Target sequence, a bacterial DUF309 domain-containing protein: MQPLKPHQTVLWQQGLYCFNQGAYFEAHEIFEELWRSLPPPQKTSLQGLIQVAVACVHLHRQNERGARSLFKKAAQNLSTGPLPSGNQAALLKQIEAWLNWLEQSPDKRSEAPNWPSLAP

Starting binder sequence: MVEEILEKAKRKIREKAEREYQKHIEKYPSKEEAHENAKEYDKKLKKIVEDVKKEVLEELKRRGINADKEAEDAMFIYHMDFLFEFYNKIDQ

The predicted pose of the binder on its target:
Amino acid sequence: MQPLKPHQTVLWQQGLYCFNQGAYFEAHEIFEELWRSLPPPQKTSLQGLIQVAVACVHLHRQNERGARSLFKKAAQNLSTGPLPSGNQAALLKQIEAWLNWLEQSPDKRSEAPNWPSLAP
Amino acid sequence: MVEEILEKAKRKIREKAEREYQKHIEKYPSKEEAHENAKEYDKKLKKIVEDVKKEVLEELKRRGINADKEAEDAMFIYHMDFLFEFYNKIDQ
């Protein structure tokens, strides 16, 4: 994996901070700027992380259909290669938990999963 | 009903975006030039999506369909998906 340039590292750190604070709309904007400058396969895995952030925005807007579609695409893209840092396997488990929860009838749902984060 | 309107909108965006893509790679034939000037395309795609979104909202109003939020949500996702497609194409 090719190391990030200094300005790319700053964007990654800023986007990750927003993402882990639940500021998903802001995170997606910062990650998109970084994403424009990355080559494959890093570009593809970061596209997946952007899709997680946008899925969470749509969950807050009560657009479950959009969120489910984005989580499915995110899981595929995140499986293509590593992100710059973080526990990606744990993130994928969180995405699967959300997909399972969204498939349940609203009347039968348990407590919602924790909001996605990318832990060290 | 709103799904049909949104599918037509998605096809219209795709057609216009493809035309702008062809203009972009004609103007910037090398991979490096296309990347250096990619923000020119970003602006054109944004205008396409905004114009189509206005048409969709007007059509929903004409039909008396209360789905503006659903349409705006879909347009956001379409915009992002087409932007991903552009960058993926110029990276290949």

The site was an almost entirely helical surface of the target. Its nonpolar residues included F25, W35, I50, V54 and L70, set among polar and charged ones such as E32, R36, K43, H58, R61, R65 and K73. The 92-residue minibinder met it mainly with its third helix, with further contacts from the first two. All structures and binding outcomes described here were computed, and none was measured. Each mutant was made from, and compared with, the current lead, initially the starting binder.

## Mutant 1: D42E

D42, in the binder's second helix, formed a salt bridge with target R36. The predicted call on D42E was enhanced binding, and it became the current lead.

E42 kept the bridge, while binder K39 came close to the like-charged R36. Glutamate's extra methylene may have let it reach the arginine more comfortably, and glutamate also suits a helix better than aspartate does.

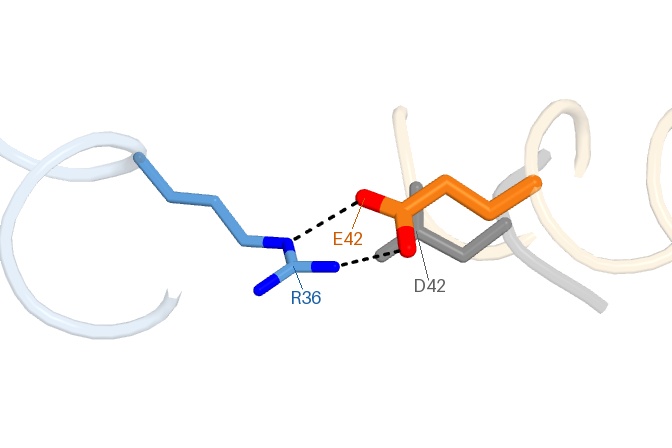
D42E beside target R36, with the old side chain in gray, the new one in orange and target residues in blue. Throughout, dashed lines are the polar contacts of just the one model drawn; the text goes by what most predictions agree on, which may be fewer bonds.

## Mutant 2: E3F and E42D

E3, in the binder's first helix, paired with target R65, and E42 with R36. After E3F and E42D, the binder was predicted to bind far more loosely.

F3 only grazed R65. D42 still bridged to R36, but binder H35 and K69 lost their hydrogen bonds to the backbones of target R36 and R61, respectively. Removing a charge pair and undoing the earlier gain could both have hurt.

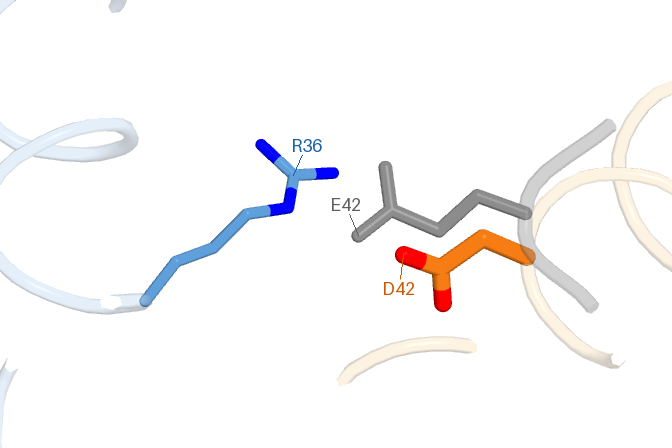
E42D, shown with target R36.

## Mutant 3: D73G and Y87L

In the binder's third helix, D73 lay against target H58 and paired with R61, while Y87 rested on W35, R36 and K43. With D73G and Y87L, the target was expected to be held much more weakly.

No reliable binding pose emerged. Glycine removed a charge and can destabilize a helix, and leucine offers less surface than tyrosine, so either mutation might have been responsible.

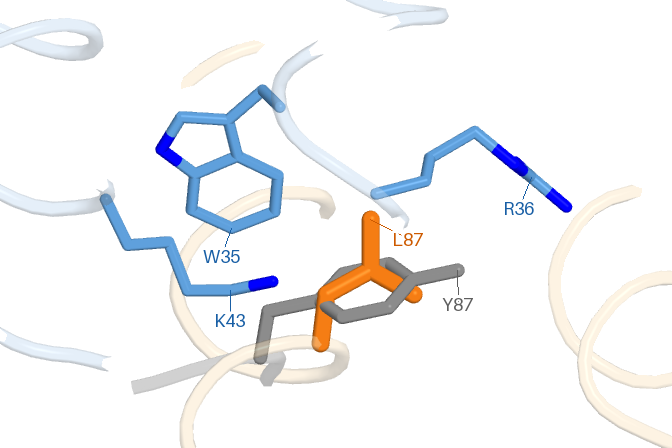
Y87L, with target W35, R36 and K43.

## Mutant 4: K69N

Binder K69 lay along target R61 and hydrogen-bonded to its backbone, despite their like charges. For K69N, the prediction was sharply reduced binding.

N69 hardly reached R61. Losing the lysine's contacts may have mattered, though that alone did not establish that the position required lysine.

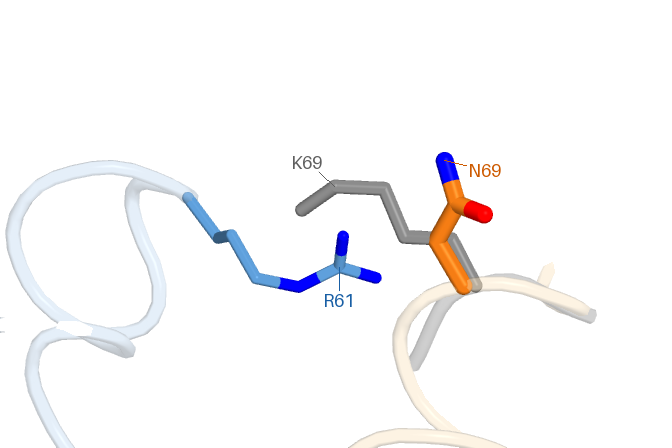
K69N next to target R61.

## Mutant 5: E42D and N88H

Binder E42 bridged to target R36, and N88, late in the third helix, hydrogen-bonded to Q47. Once E42D and N88H were in, predicted binding was much looser.

Both interactions survived, but binder H35 again lost its bond to the R36 backbone, and K39 no longer sat close to R36. Since these changes also accompanied E42D in mutant 2, I suspected the shorter acid, although the histidine's share could not be separated.

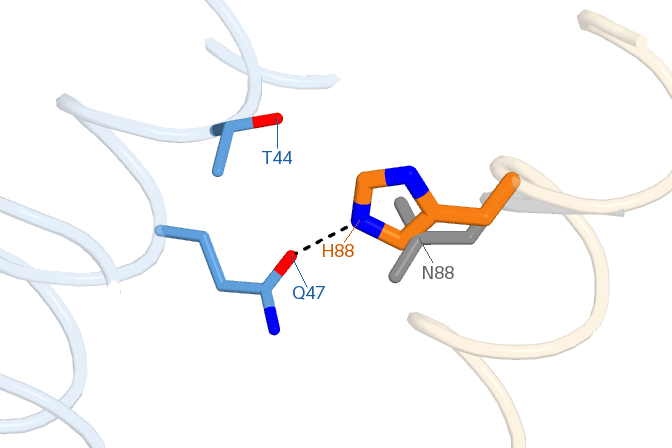
N88H, with target T44 and Q47.

## Mutant 6: K69Y

K69Y put an aromatic ring in place of the binder lysine that leaned on target R61 and bonded to its backbone. Had it been adopted, the modelled hold on the target would have been far weaker.

Y69 found no lasting contact. Binder D73 gained a hydrogen bond to target H58, while H35 lost its bond to R36. The ring evidently offered nothing here, and the distant change hinted at a shift in how the binder sat.

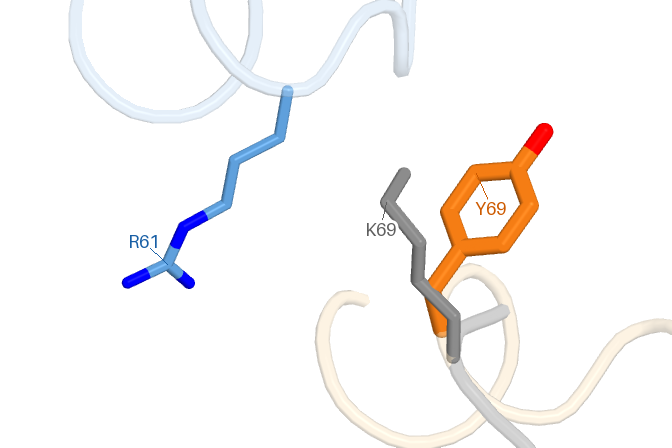
K69Y beside target R61.

## Mutant 7: R63K

R63, in the binder's second helix, made no persistent contact with the target. R63K was predicted to do essentially nothing to binding, so the current lead stayed.

K63 also stayed clear of the target. Exchanging positive side chains away from the interface presumably changed little.

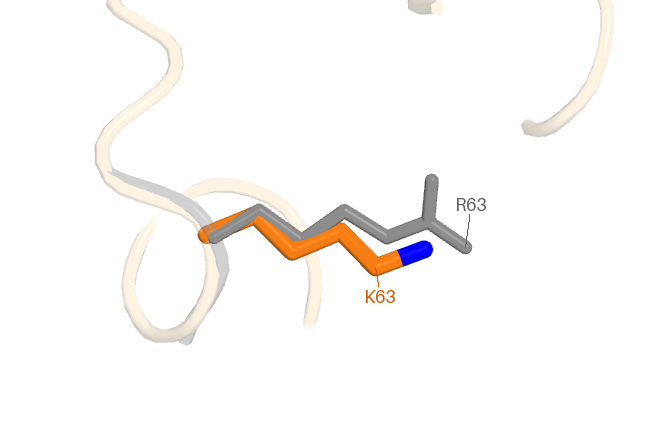
R63K, with no target residue near enough to draw.

## Mutant 8: F84P

Binder F84, in the third helix, nestled against target W35, Q47, I50 and Q51. After F84P, the binder was expected to bind far more loosely.

The complex could no longer be modelled with confidence. Proline removed the ring and, lacking a backbone NH, probably disturbed the helix too, so this was not a clean test of the side chain.

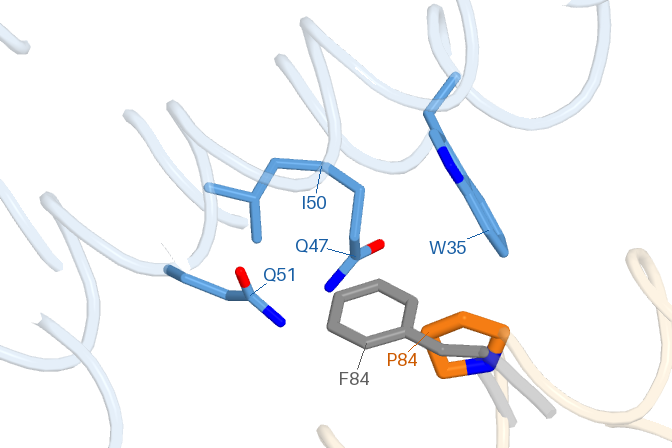
F84P among target W35, Q47, I50 and Q51.

## Mutant 9: H79N

H79 belonged to the binder's third helix but had no regular partner on the target. With H79N, the target was predicted to be held more weakly.

N79 had no partner either, yet binder I77 lost its packing against target G66. The effect was probably indirect, perhaps because asparagine is a poor helix former.

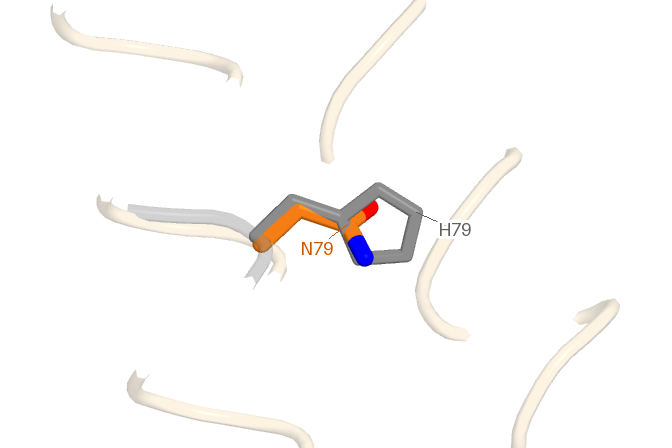
H79N, which has no target residue within drawing range.

## Mutant 10: M80L

Binder M80, midway along the third helix, packed against target V54. The computed verdict on M80L was stronger binding, and the mutation was carried forward.

L80 touched the same valine, so the contacts alone did not explain the gain. Leucine is branched and less flexible than methionine, and may have fitted this nonpolar spot with less loss of freedom.

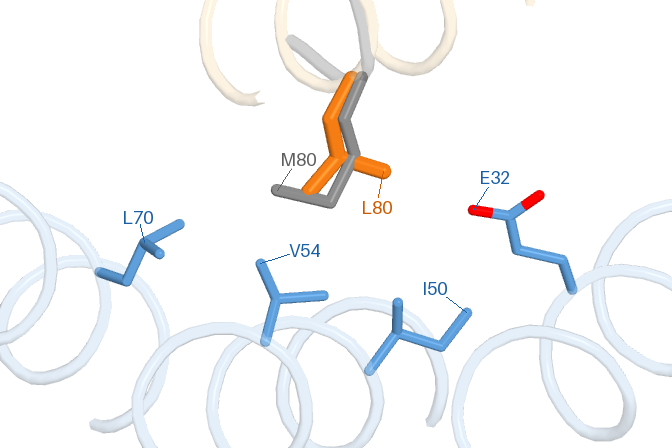
M80L, with target E32, I50, V54 and L70.

## Mutant 11: D81F

Binder D81 formed a salt bridge from the third helix to target K73. Following D81F, predicted binding was looser.

F81 merely brushed the lysine. The likely cost was the lost charge pair, with little packing gained in exchange.

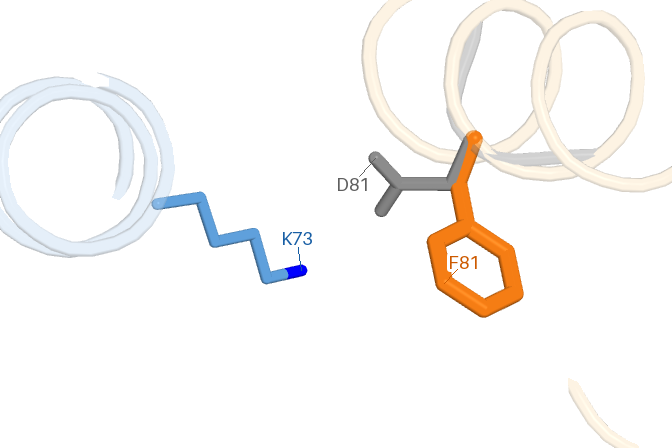
D81F next to target K73.

## Mutant 12: K39R

K39, in the binder's second helix, sat near the like-charged target R36. Had K39R been adopted, the predicted grip would have been about the same, and the lysine was kept.

R39 remained near R36, now packing against it, and reached target E33 for a salt bridge. Repulsion or the cost of ordering a long side chain may have offset these additions.

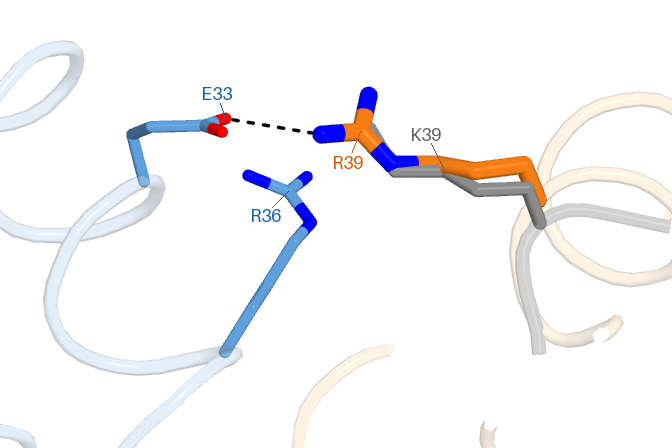
R39 in place of K39, with target E33 and R36.

## Mutant 13: L80W and F84A

Binder L80 rested on target V54, and F84, a turn further along, on W35, Q47, I50 and Q51. Together, L80W and F84A were predicted to reduce binding severely.

There was no trustworthy pose to inspect. Tryptophan may have crowded V54, and alanine may have left a hollow by W35. Neither was tested alone, but moving bulk from one position to the other did not compensate.

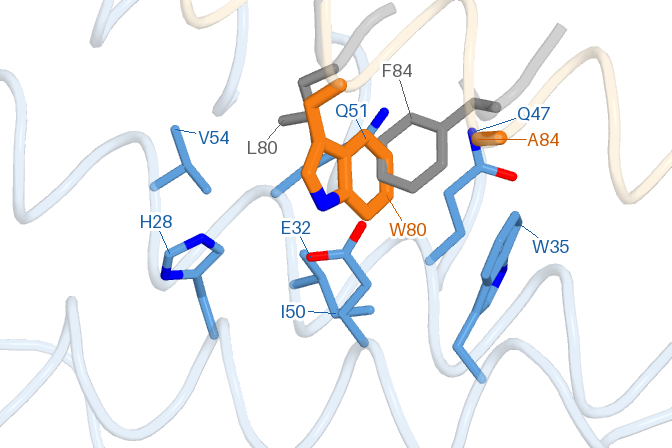
L80W and F84A, with target H28, E32, W35, Q47, I50, Q51 and V54.

## Mutant 14: A38G and L83F

A38, in the binder's second helix, had no steady contact with the target, while L83, in the third, touched W35. After A38G and L83F, the binder was predicted to bind more tightly, and both passed into the current lead.

G38 made no steady contact either, but F83 spread across target E32, W35 and R36. Binder K39 gained a salt bridge to E33 and packing on R36, while Y87 and D91 stopped packing on K43. The broader ring was an appealing explanation, but glycine might also have let the second helix settle differently.

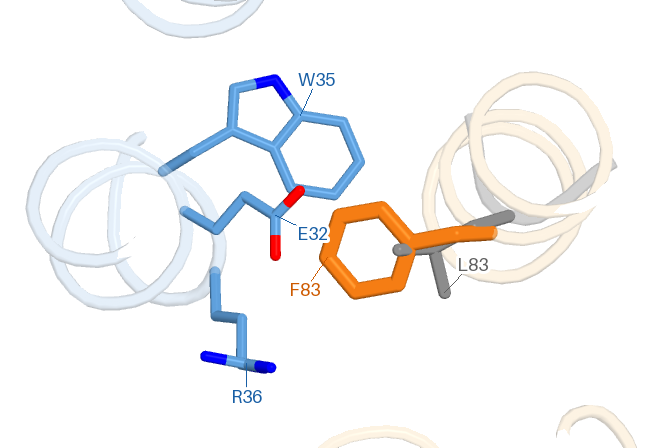
L83F against target E32, W35 and R36.

## Mutant 15: K69T

Binder K69 still lay along target R61 and bonded to its backbone. With K69T, the target was expected to be held about equally tightly, and the current lead was unchanged.

T69 scarcely touched R61, much like N69, so loss of the lysine's contacts could not by itself explain all the results here. The intervening mutations may have made this position less important, or threonine may simply have been better tolerated than asparagine or tyrosine.

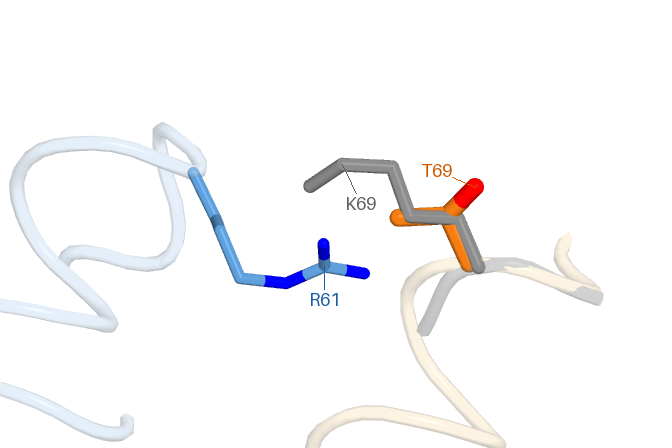
K69T beside target R61.

## Mutant 16: D73W and F83L

Binder D73 packed against target H58 and N63 and paired with R61, while F83 covered E32, W35 and R36. The predicted call on D73W with F83L was greatly reduced binding.

W73 lay against H58, R61 and N63 but could form no salt bridge, and L83 only skimmed the ring's former partners. Binder K39 lost its bridge to E33, and K69 its bond to R61. Both regions appeared to suffer, so I could not blame either mutation alone.

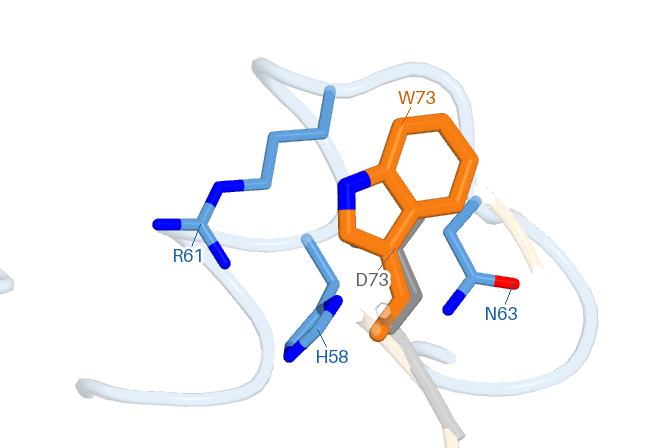
D73W, with target H58, R61 and N63.

## The final design

The best design was mutant 14, which carried A38G, D42E, M80L and L83F. It was predicted to bind far better than the starting binder, with a confidently modelled interface.

Final binder sequence: MVEEILEKAKRKIREKAEREYQKHIEKYPSKEEAHENGKEYEKKLKKIVEDVKKEVLEELKRRGINADKEAEDAMFIYHLDFFFEFYNKIDQ

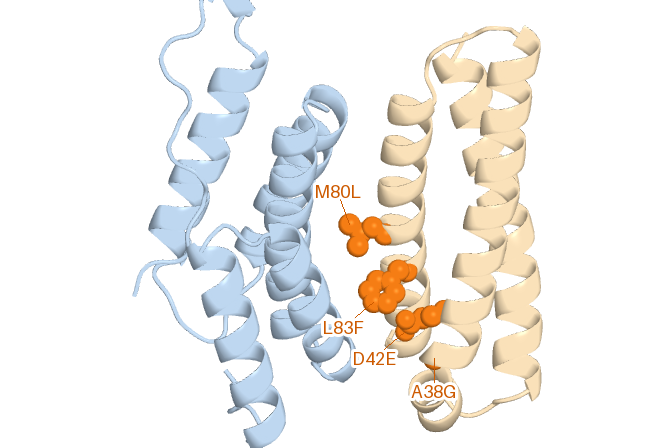
The whole final complex, with the target in pale blue, the binder in pale orange and side chains that differ from the start as orange spheres.

The predictions favored a helix presenting a nonpolar stripe: binder F76 on target F25 and V54, I77 on H58, G66 and L70, L80 on V54, and the rings of F83, F84 and Y87 around W35. Leucine was preferred to methionine at 80. The case for the rings was less clean, resting on paired mutations and a proline.

Around that stripe, the predictions favored acids facing the target's positive residues: binder E3 with R65, E42 with R36, D73 with R61, D81 with K73 and D91 with K43. The best evidence was for glutamate over aspartate at 42 and for keeping the acid at 81. Binder H35, K39, K69 and N88 added polar contacts, although arginine served equally at 39, as did threonine at 69 in the final background.

The predictions argued against trading those acids for aromatics, shrinking the rings around target W35, placing asparagine or tyrosine at binder position 69, and putting poor helix formers into the third helix, even at a position that did not touch the target.